Side-chain swaps in a nanobody against an Acinetobacter DUF1330 protein

Target, a DUF1330 domain-containing protein from Acinetobacter: MSAYIILIRKELKNKDEMKTYTTLARQASQGFNAEPIVFYGQSIALENIESDGVAIIKFSSMQEAQDWYRSDAYQQAKKHRDLAGEYIVILTEGLS

Starting nanobody (VHH), numbered sequentially along the chain: EVQLVESGGGLVQAGGSLRLSCAASGFTSTPEYMDWYRQAPGKQRVVVASIASHGTTAYSNSVKGRFTISRDNAKNTVYLQMNSLKPEDTAVYYCAAANGDRYFIEDALYWGQGTQVTVSS

Here is the predicted structure of the unmutated complex.
């Protein structure tokens, strides 16, 4: 079953920290079957949320997504994401 | 029109060094991200080094400690210093550039034509 990490950025606070996160996260995804299928394109908050962007990353399984999220490389990158902005992050199983 | 032109490839013996250059033109501002990829025969193209416009670098585990990426923002040029070269470093090396929301979309990157690096044993 495929799995999806959904990142809703509520507010971008620091562009330089975002660049650092993006650079490190790119390398942290090597070796994982991480496929960005939505990446901060035009988005519209239709109900009950404020957001300036959405990313969705497809993984081959819930386990692979958890291994990626818990990896040392991703957790180092995430320290910069925490400084770069406020996020809601959900991991969910897909239909297939 | 955006163009990326790699240079500096060639044949080198194991243990040797090469320096690759990639000159970017046609951008209205400095690209936020510049990468070096490589593609070995029969394999997928993979990123080996990345640099952001503010100076942050990242490396694949296979090249960390041996390769150094740098950039000259005034010239819109990115460099890859490759030291302690091994036969497994043999590949076509590609320069790529993008701004933020396009960086993770490989088809949306600007690509160079590639430069061959061959490391003999």

All structures and effects here come from comparing computed predictions, and none is measured.

1. The first candidate swaps Y to A at position 103 in the binder's CDR3, where the tyrosine rests against target T22 and R26. This variant is predicted to bind far worse. No reliable complex emerges, which suggests that a methyl group cannot replace the packing surface of the ring.

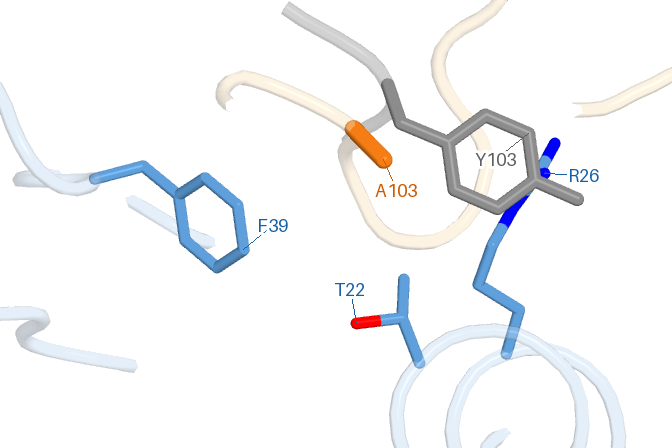
Y to A at position 103 near target T22, R26 and F39, with the old side chain gray, the new one orange and target residues blue. Here and below, any dashes link polar atoms that lie close in one sampled model; some don't hold up in repeat predictions, and the text doesn't count them.

2. Next come S to A at position 50 in CDR2 and F to Y at position 104 in CDR3. The serine grazes target T23 and Q27, while the phenylalanine packs against target T22, R26 and F39. Following these swaps, predicted binding is sharply reduced. The binder has no dependable placement, so contacts cannot tell us whether the lost hydroxyl or the added one is responsible.

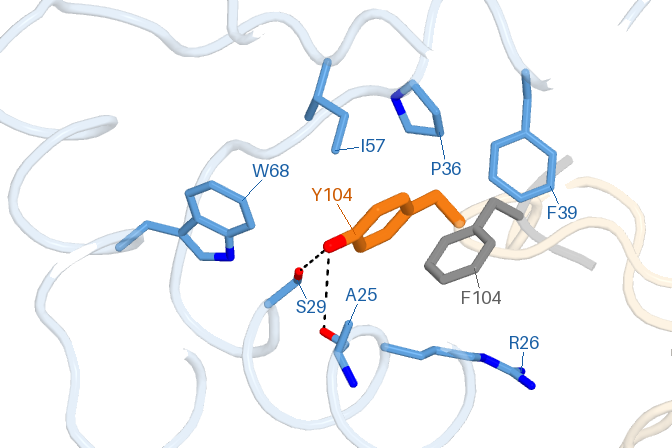
F to Y at position 104, with target residues including R26, P36 and F39.

3. H to N at position 54 changes a CDR2 residue that lies against target D16, K19 and T20, hydrogen bonding to T20 and the D16 backbone. The prediction flags an affinity gain. N54 keeps those bonds and adds one to the D16 side chain, probably because its compact amide is well placed to donate to the carboxylate. Elsewhere, binder D101 gains a salt bridge with target R9 and binder I105 meets target F39, though binder F104 leaves target T22. This candidate becomes the parent for further swaps.

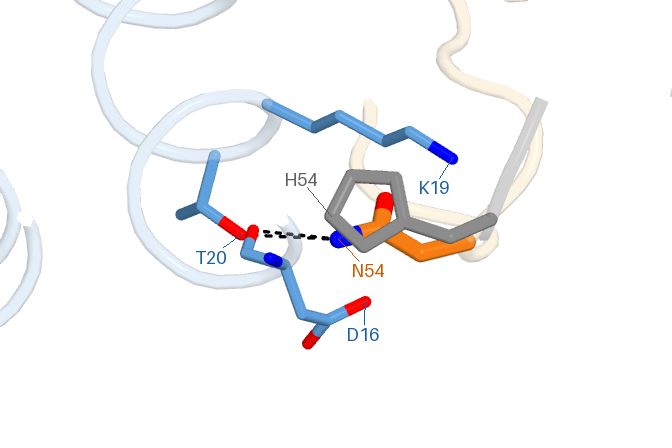
H to N at position 54, beside target D16, K19 and T20.

4. I to F at position 105 enlarges a CDR3 residue that touches target F39. Introducing it is expected to leave binding about the same. The ring reaches target P36 as well as F39, while binder D101 trades its bridge to target R9 for contact with F39. Gains and losses may cancel, and the parent keeps I105.

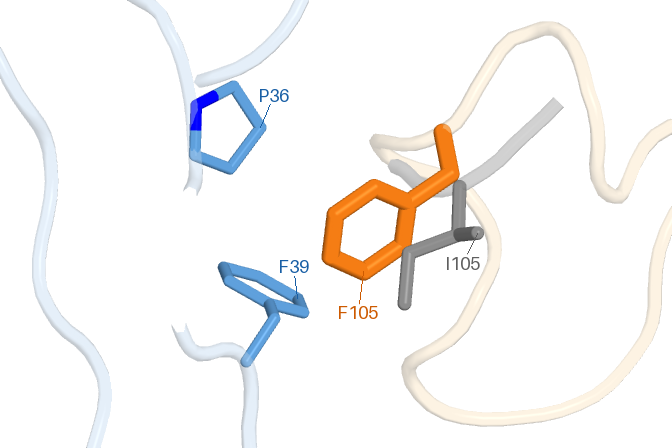
I to F at position 105, beside target P36 and F39.

5. This candidate pairs A to Q at position 58 in CDR2 with D to Q at position 101 in CDR3. The alanine sits on target T23, L24 and Q27, and the aspartate bridges to target R9 and touches Y40. The variant is modelled as binding far worse. It yields no trustworthy pose to inspect. Removing the charge facing R9 may contribute, but neither swap is tested alone.

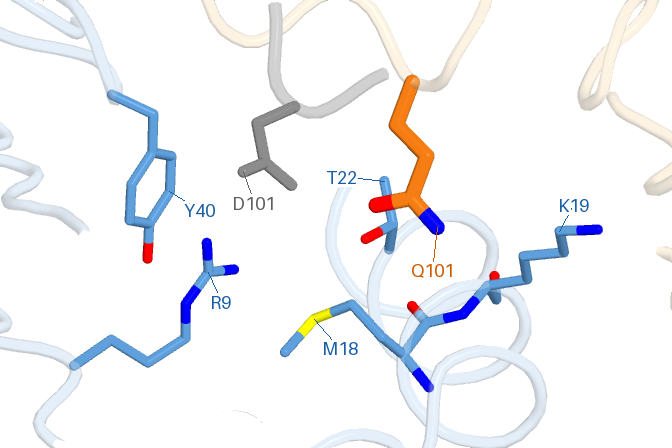
D to Q at position 101, laid onto the parent's pose near target R9 and Y40.

6. Here the swaps are D to E at position 101 and F to W at position 104. In the parent, D101 contacts target R9 and Y40, and F104 lies against target R26, P36 and F39. With both in place, predicted binding is enhanced. E101 preserves the salt bridge and the Y40 contact, while W104 keeps the old ring's partners and extends to target S29 and I57. The broader indole may fill this patch better, or the longer acid may reach R9 more comfortably. Both swaps carry forward.

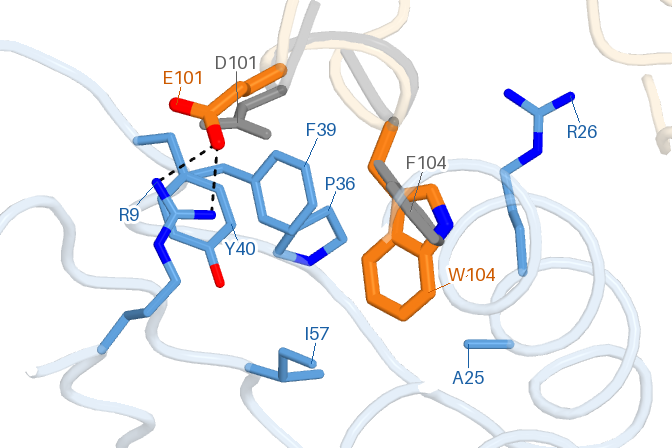
F to W at position 104 and D to E at position 101, with target residues including R9, F39, Y40 and I57.

7. N to K at position 54 replaces the amide that hydrogen bonds to target D16 and T20. The flag here is a large predicted affinity loss, and no convincing bound arrangement is found. Although lysine could in principle pair with D16, it is probably too long for this spot, and it brings positive charge near target K19.

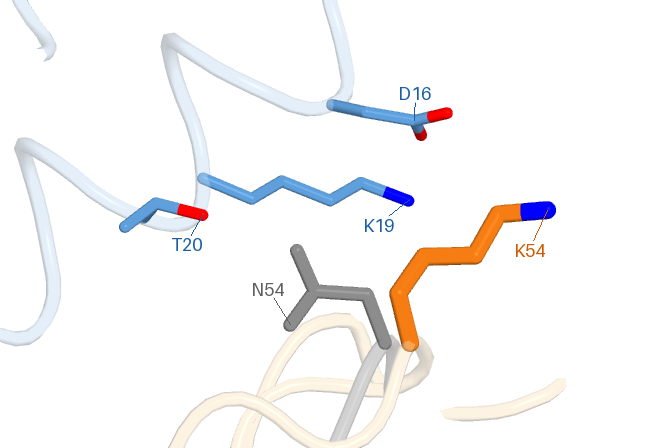
N to K at position 54, beside target D16, K19 and T20.

8. Y to H at position 33 in CDR1 comes with A to L at position 58. The tyrosine leans on target K19 and T22, and the alanine on target T23, L24 and Q27. Introducing the pair is expected to lower binding greatly. H33 only skims the target, and L58 contacts target R26 and Q27 instead. Binder V47, S50 and W104 also lose their respective contacts with target Q30, Q27 and I57, suggesting that the whole binder sits less snugly.

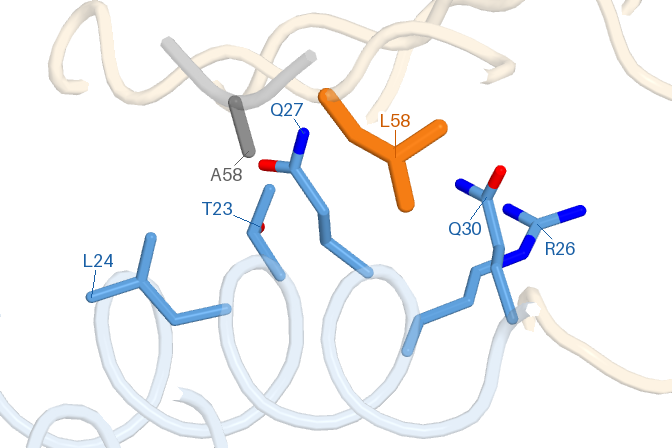
A to L at position 58, near target T23, L24, R26, Q27 and Q30.

9. Now take E to D at position 32 in CDR1 and S to D at position 53 in CDR2. Both old residues meet target K19, the glutamate through packing and the serine through a hydrogen bond. This variant is predicted to bind better. Each aspartate packs against K19 and forms a salt bridge with it, and binder S50 gains a hydrogen bond to target R26. Surrounding the lysine with short acids is the likely benefit, though their shares cannot be separated. This is the new parent.

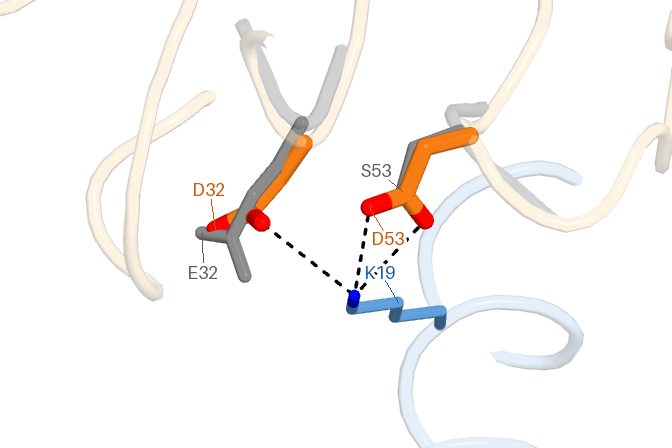
E to D at position 32 and S to D at position 53, with target K19.

10. T to I at position 56 and A to Y at position 58 both lie in CDR2. T56 hydrogen bonds to target T20 and touches T23 and L24, while A58 covers target T23, L24 and Q27. After these swaps, computed binding is much reduced. I56 retains only packing with T20, and Y58 only with Q27. New contacts form elsewhere, but binder N54 and S50 lose hydrogen bonds to target D16 and R26. The added bulk and missing threonine hydroxyl plausibly unseat CDR2 from the target helix.

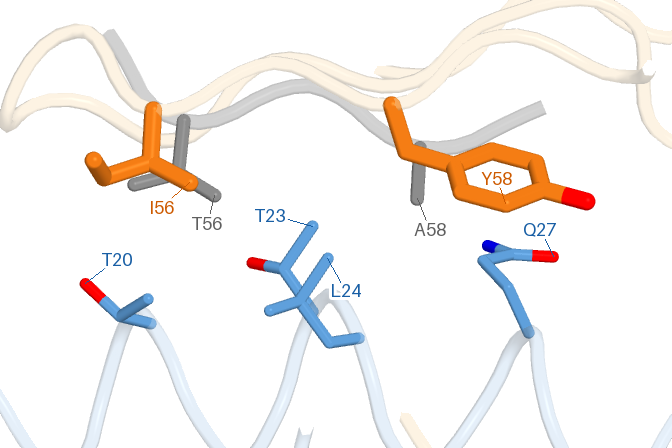
T to I at position 56 and A to Y at position 58, along target T20, T23, L24 and Q27.

11. This candidate combines D to Q at position 35 in CDR1 with A to Q at position 58. D35 forms a salt bridge with target R26, and A58 rests on target T23, L24 and Q27. The prediction flags essentially no change in affinity. Q35 holds R26 by a hydrogen bond, Q58 lies along R26 and Q27, and the backbone of binder N61 bonds to target Q30, while binder S50 and Y103 lose bonds to R26. The polar network seems able to rearrange at little cost. Neither swap is kept.

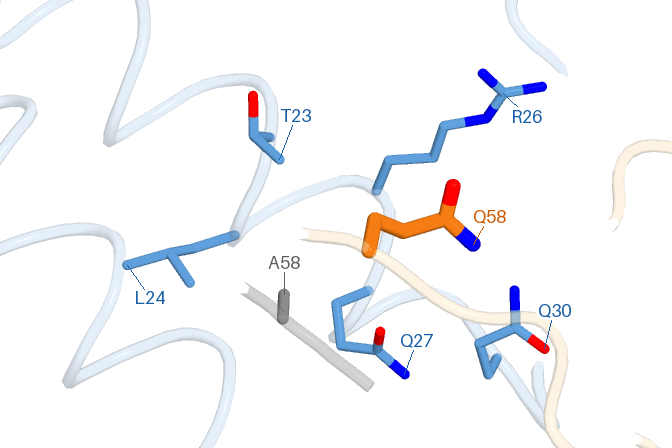
A to Q at position 58, near target T23, L24, R26, Q27 and Q30.

12. S to F at position 29 in CDR1 accompanies W to I at position 104. Binder S29 has no steady partner, whereas W104 nestles among the target's own S29, A34, P36, F39 and I57. Introducing both is predicted to lower binding. F29 makes no lasting contact either, and I104 touches target T22, R26 and F39. The altered packing could matter, but so could an indirect effect of F29 on the shape of CDR1.

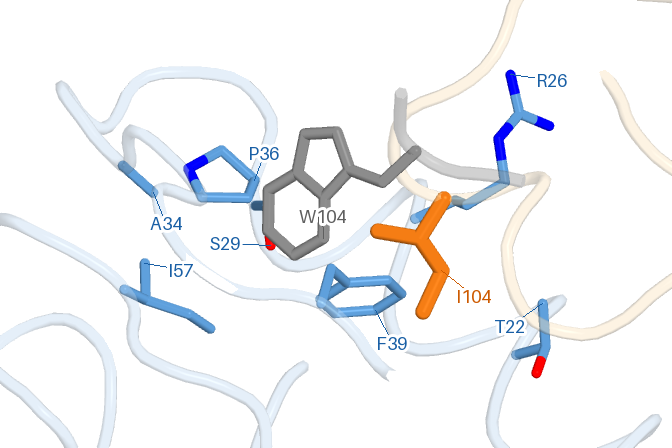
W to I at position 104, with target residues including T22, R26, F39 and I57.

13. Next are D to R at position 53, where the acid pairs with target K19, and A to G at position 58, where the alanine meets target T23, L24 and Q27. The variant is computed to bind far worse. R53 puts positive charge beside K19, G58 hardly reaches the helix, and binder Y37 loses its hydrogen bond to target R26. Repulsion and lost packing are both plausible causes.

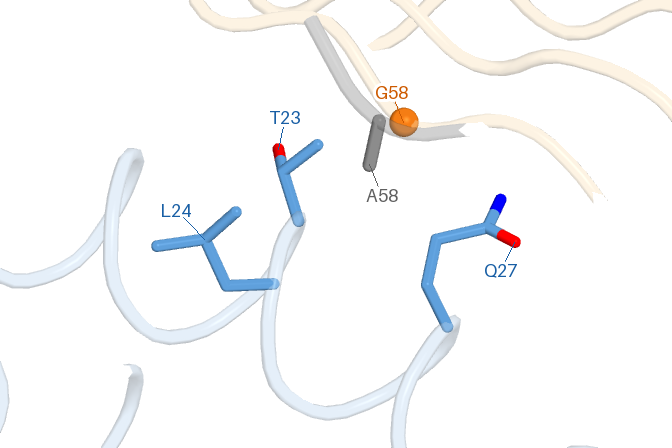
A to G at position 58, beside target T23, L24 and Q27.

14. W to P at position 104 replaces the indole that contacts target S29, A34, P36, F39 and I57. Following this swap, predicted binding is practically unaltered. P104 touches just target T22 and F39, and target R26 gains packing from binder V47 while losing bonds to binder S50 and Y103. The contacts do not explain this tolerance, although proline might compensate by stiffening the loop. The parent keeps W104.

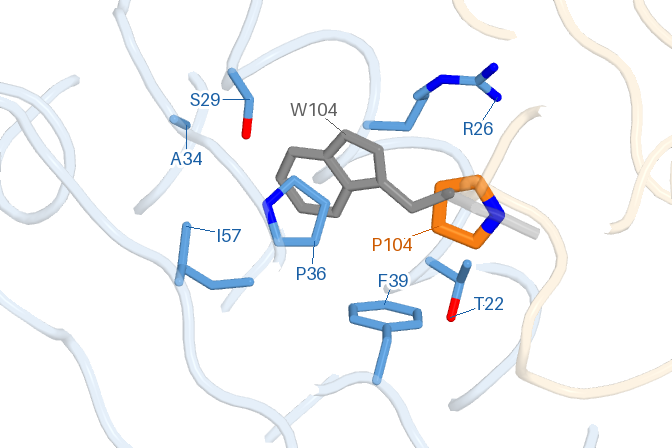
W to P at position 104, with target residues including T22, P36, F39 and I57.

15. D to F at position 35 and E to S at position 101 replace the acids that pair with target R26 and R9, respectively. The computed flag is an affinity loss. F35 finds no stable partner, and S101 keeps only the contact with target Y40. Binder D32 also loses packing against target K19, and binder S50 its bond to R26. Giving up both charge pairings together probably accounts for the drop.

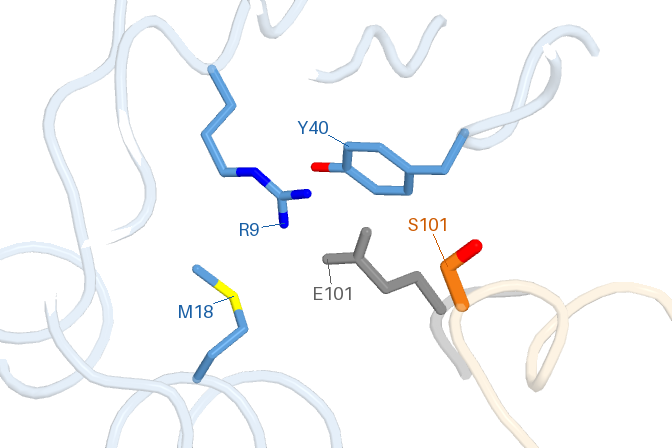
E to S at position 101, near target R9, M18 and Y40.

16. Y to F at position 33 is paired with S to T at position 50. Y33 lies against target K19 and T22, and S50 hydrogen bonds to target R26. Introducing these swaps is expected to weaken binding. Those contacts all survive, and T50 even adds one with target T23, so they offer no clear explanation.

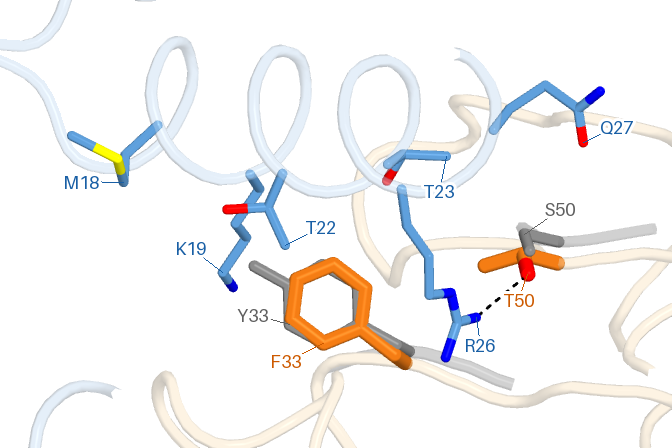
Y to F at position 33 and S to T at position 50, with target residues including K19, T22, T23 and R26.

17. D to N at position 32 and D to I at position 53 replace the aspartates bridging to target K19. This variant is predicted to bind worse. N32 merely brushes the lysine, and I53 packs against it without offering a charge, which supports the idea that this site prefers acids.

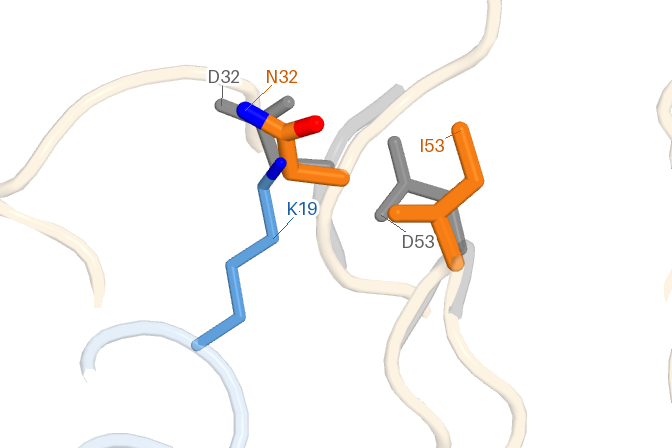
D to I at position 53 and D to N at position 32, with target K19.

The best design is candidate 9, predicted to bind far better than the start and with a confidently modelled interface. It carries E to D at position 32, S to D at position 53, H to N at position 54, D to E at position 101 and F to W at position 104.

Final sequence: EVQLVESGGGLVQAGGSLRLSCAASGFTSTPDYMDWYRQAPGKQRVVVASIADNGTTAYSNSVKGRFTISRDNAKNTVYLQMNSLKPEDTAVYYCAAANGERYWIEDALYWGQGTQVTVSS

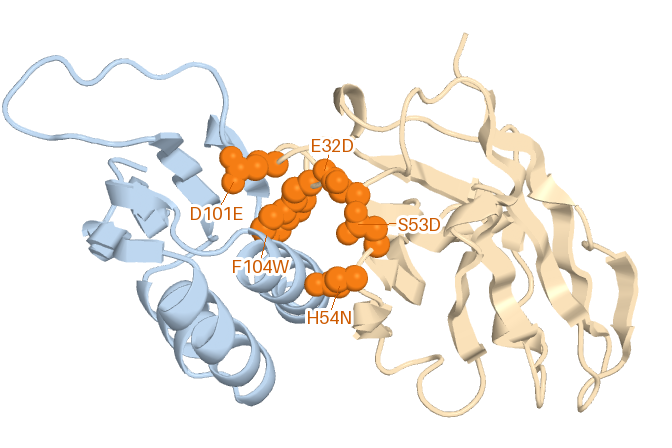
The whole final complex, with the target pale blue, the binder pale orange and side chains that differ from the start as orange spheres.

For this target, the predictions favor acids facing its basic residues: binder D32 and D53 at target K19, binder E101 at target R9, and binder D35 at target R26. A hydrogen-bonding glutamine at binder position 35 is tolerated in one combination. Along the target helix, they favor compact binder residues, with N54 and T56 supplying hydrogen bonds and A58 supplying close packing, alongside the rings of Y33 and Y103. Binder W104 and I105 cover the hydrophobic patch around target P36 and F39, although proline at 104 or phenylalanine at 105 does about as well.

The clearest things to avoid in the binder are alanine at 103 and lysine at 54, each predicted to be very costly alone. Paired swaps argue less directly against positive charge facing target K19, removing acids in pairs, and altering binder Y33, S50 or T56. At binder position 58, leucine, tyrosine and glycine appear only in candidates predicted to bind far worse, and glutamine's result depends on its context, so alanine remains the favored choice.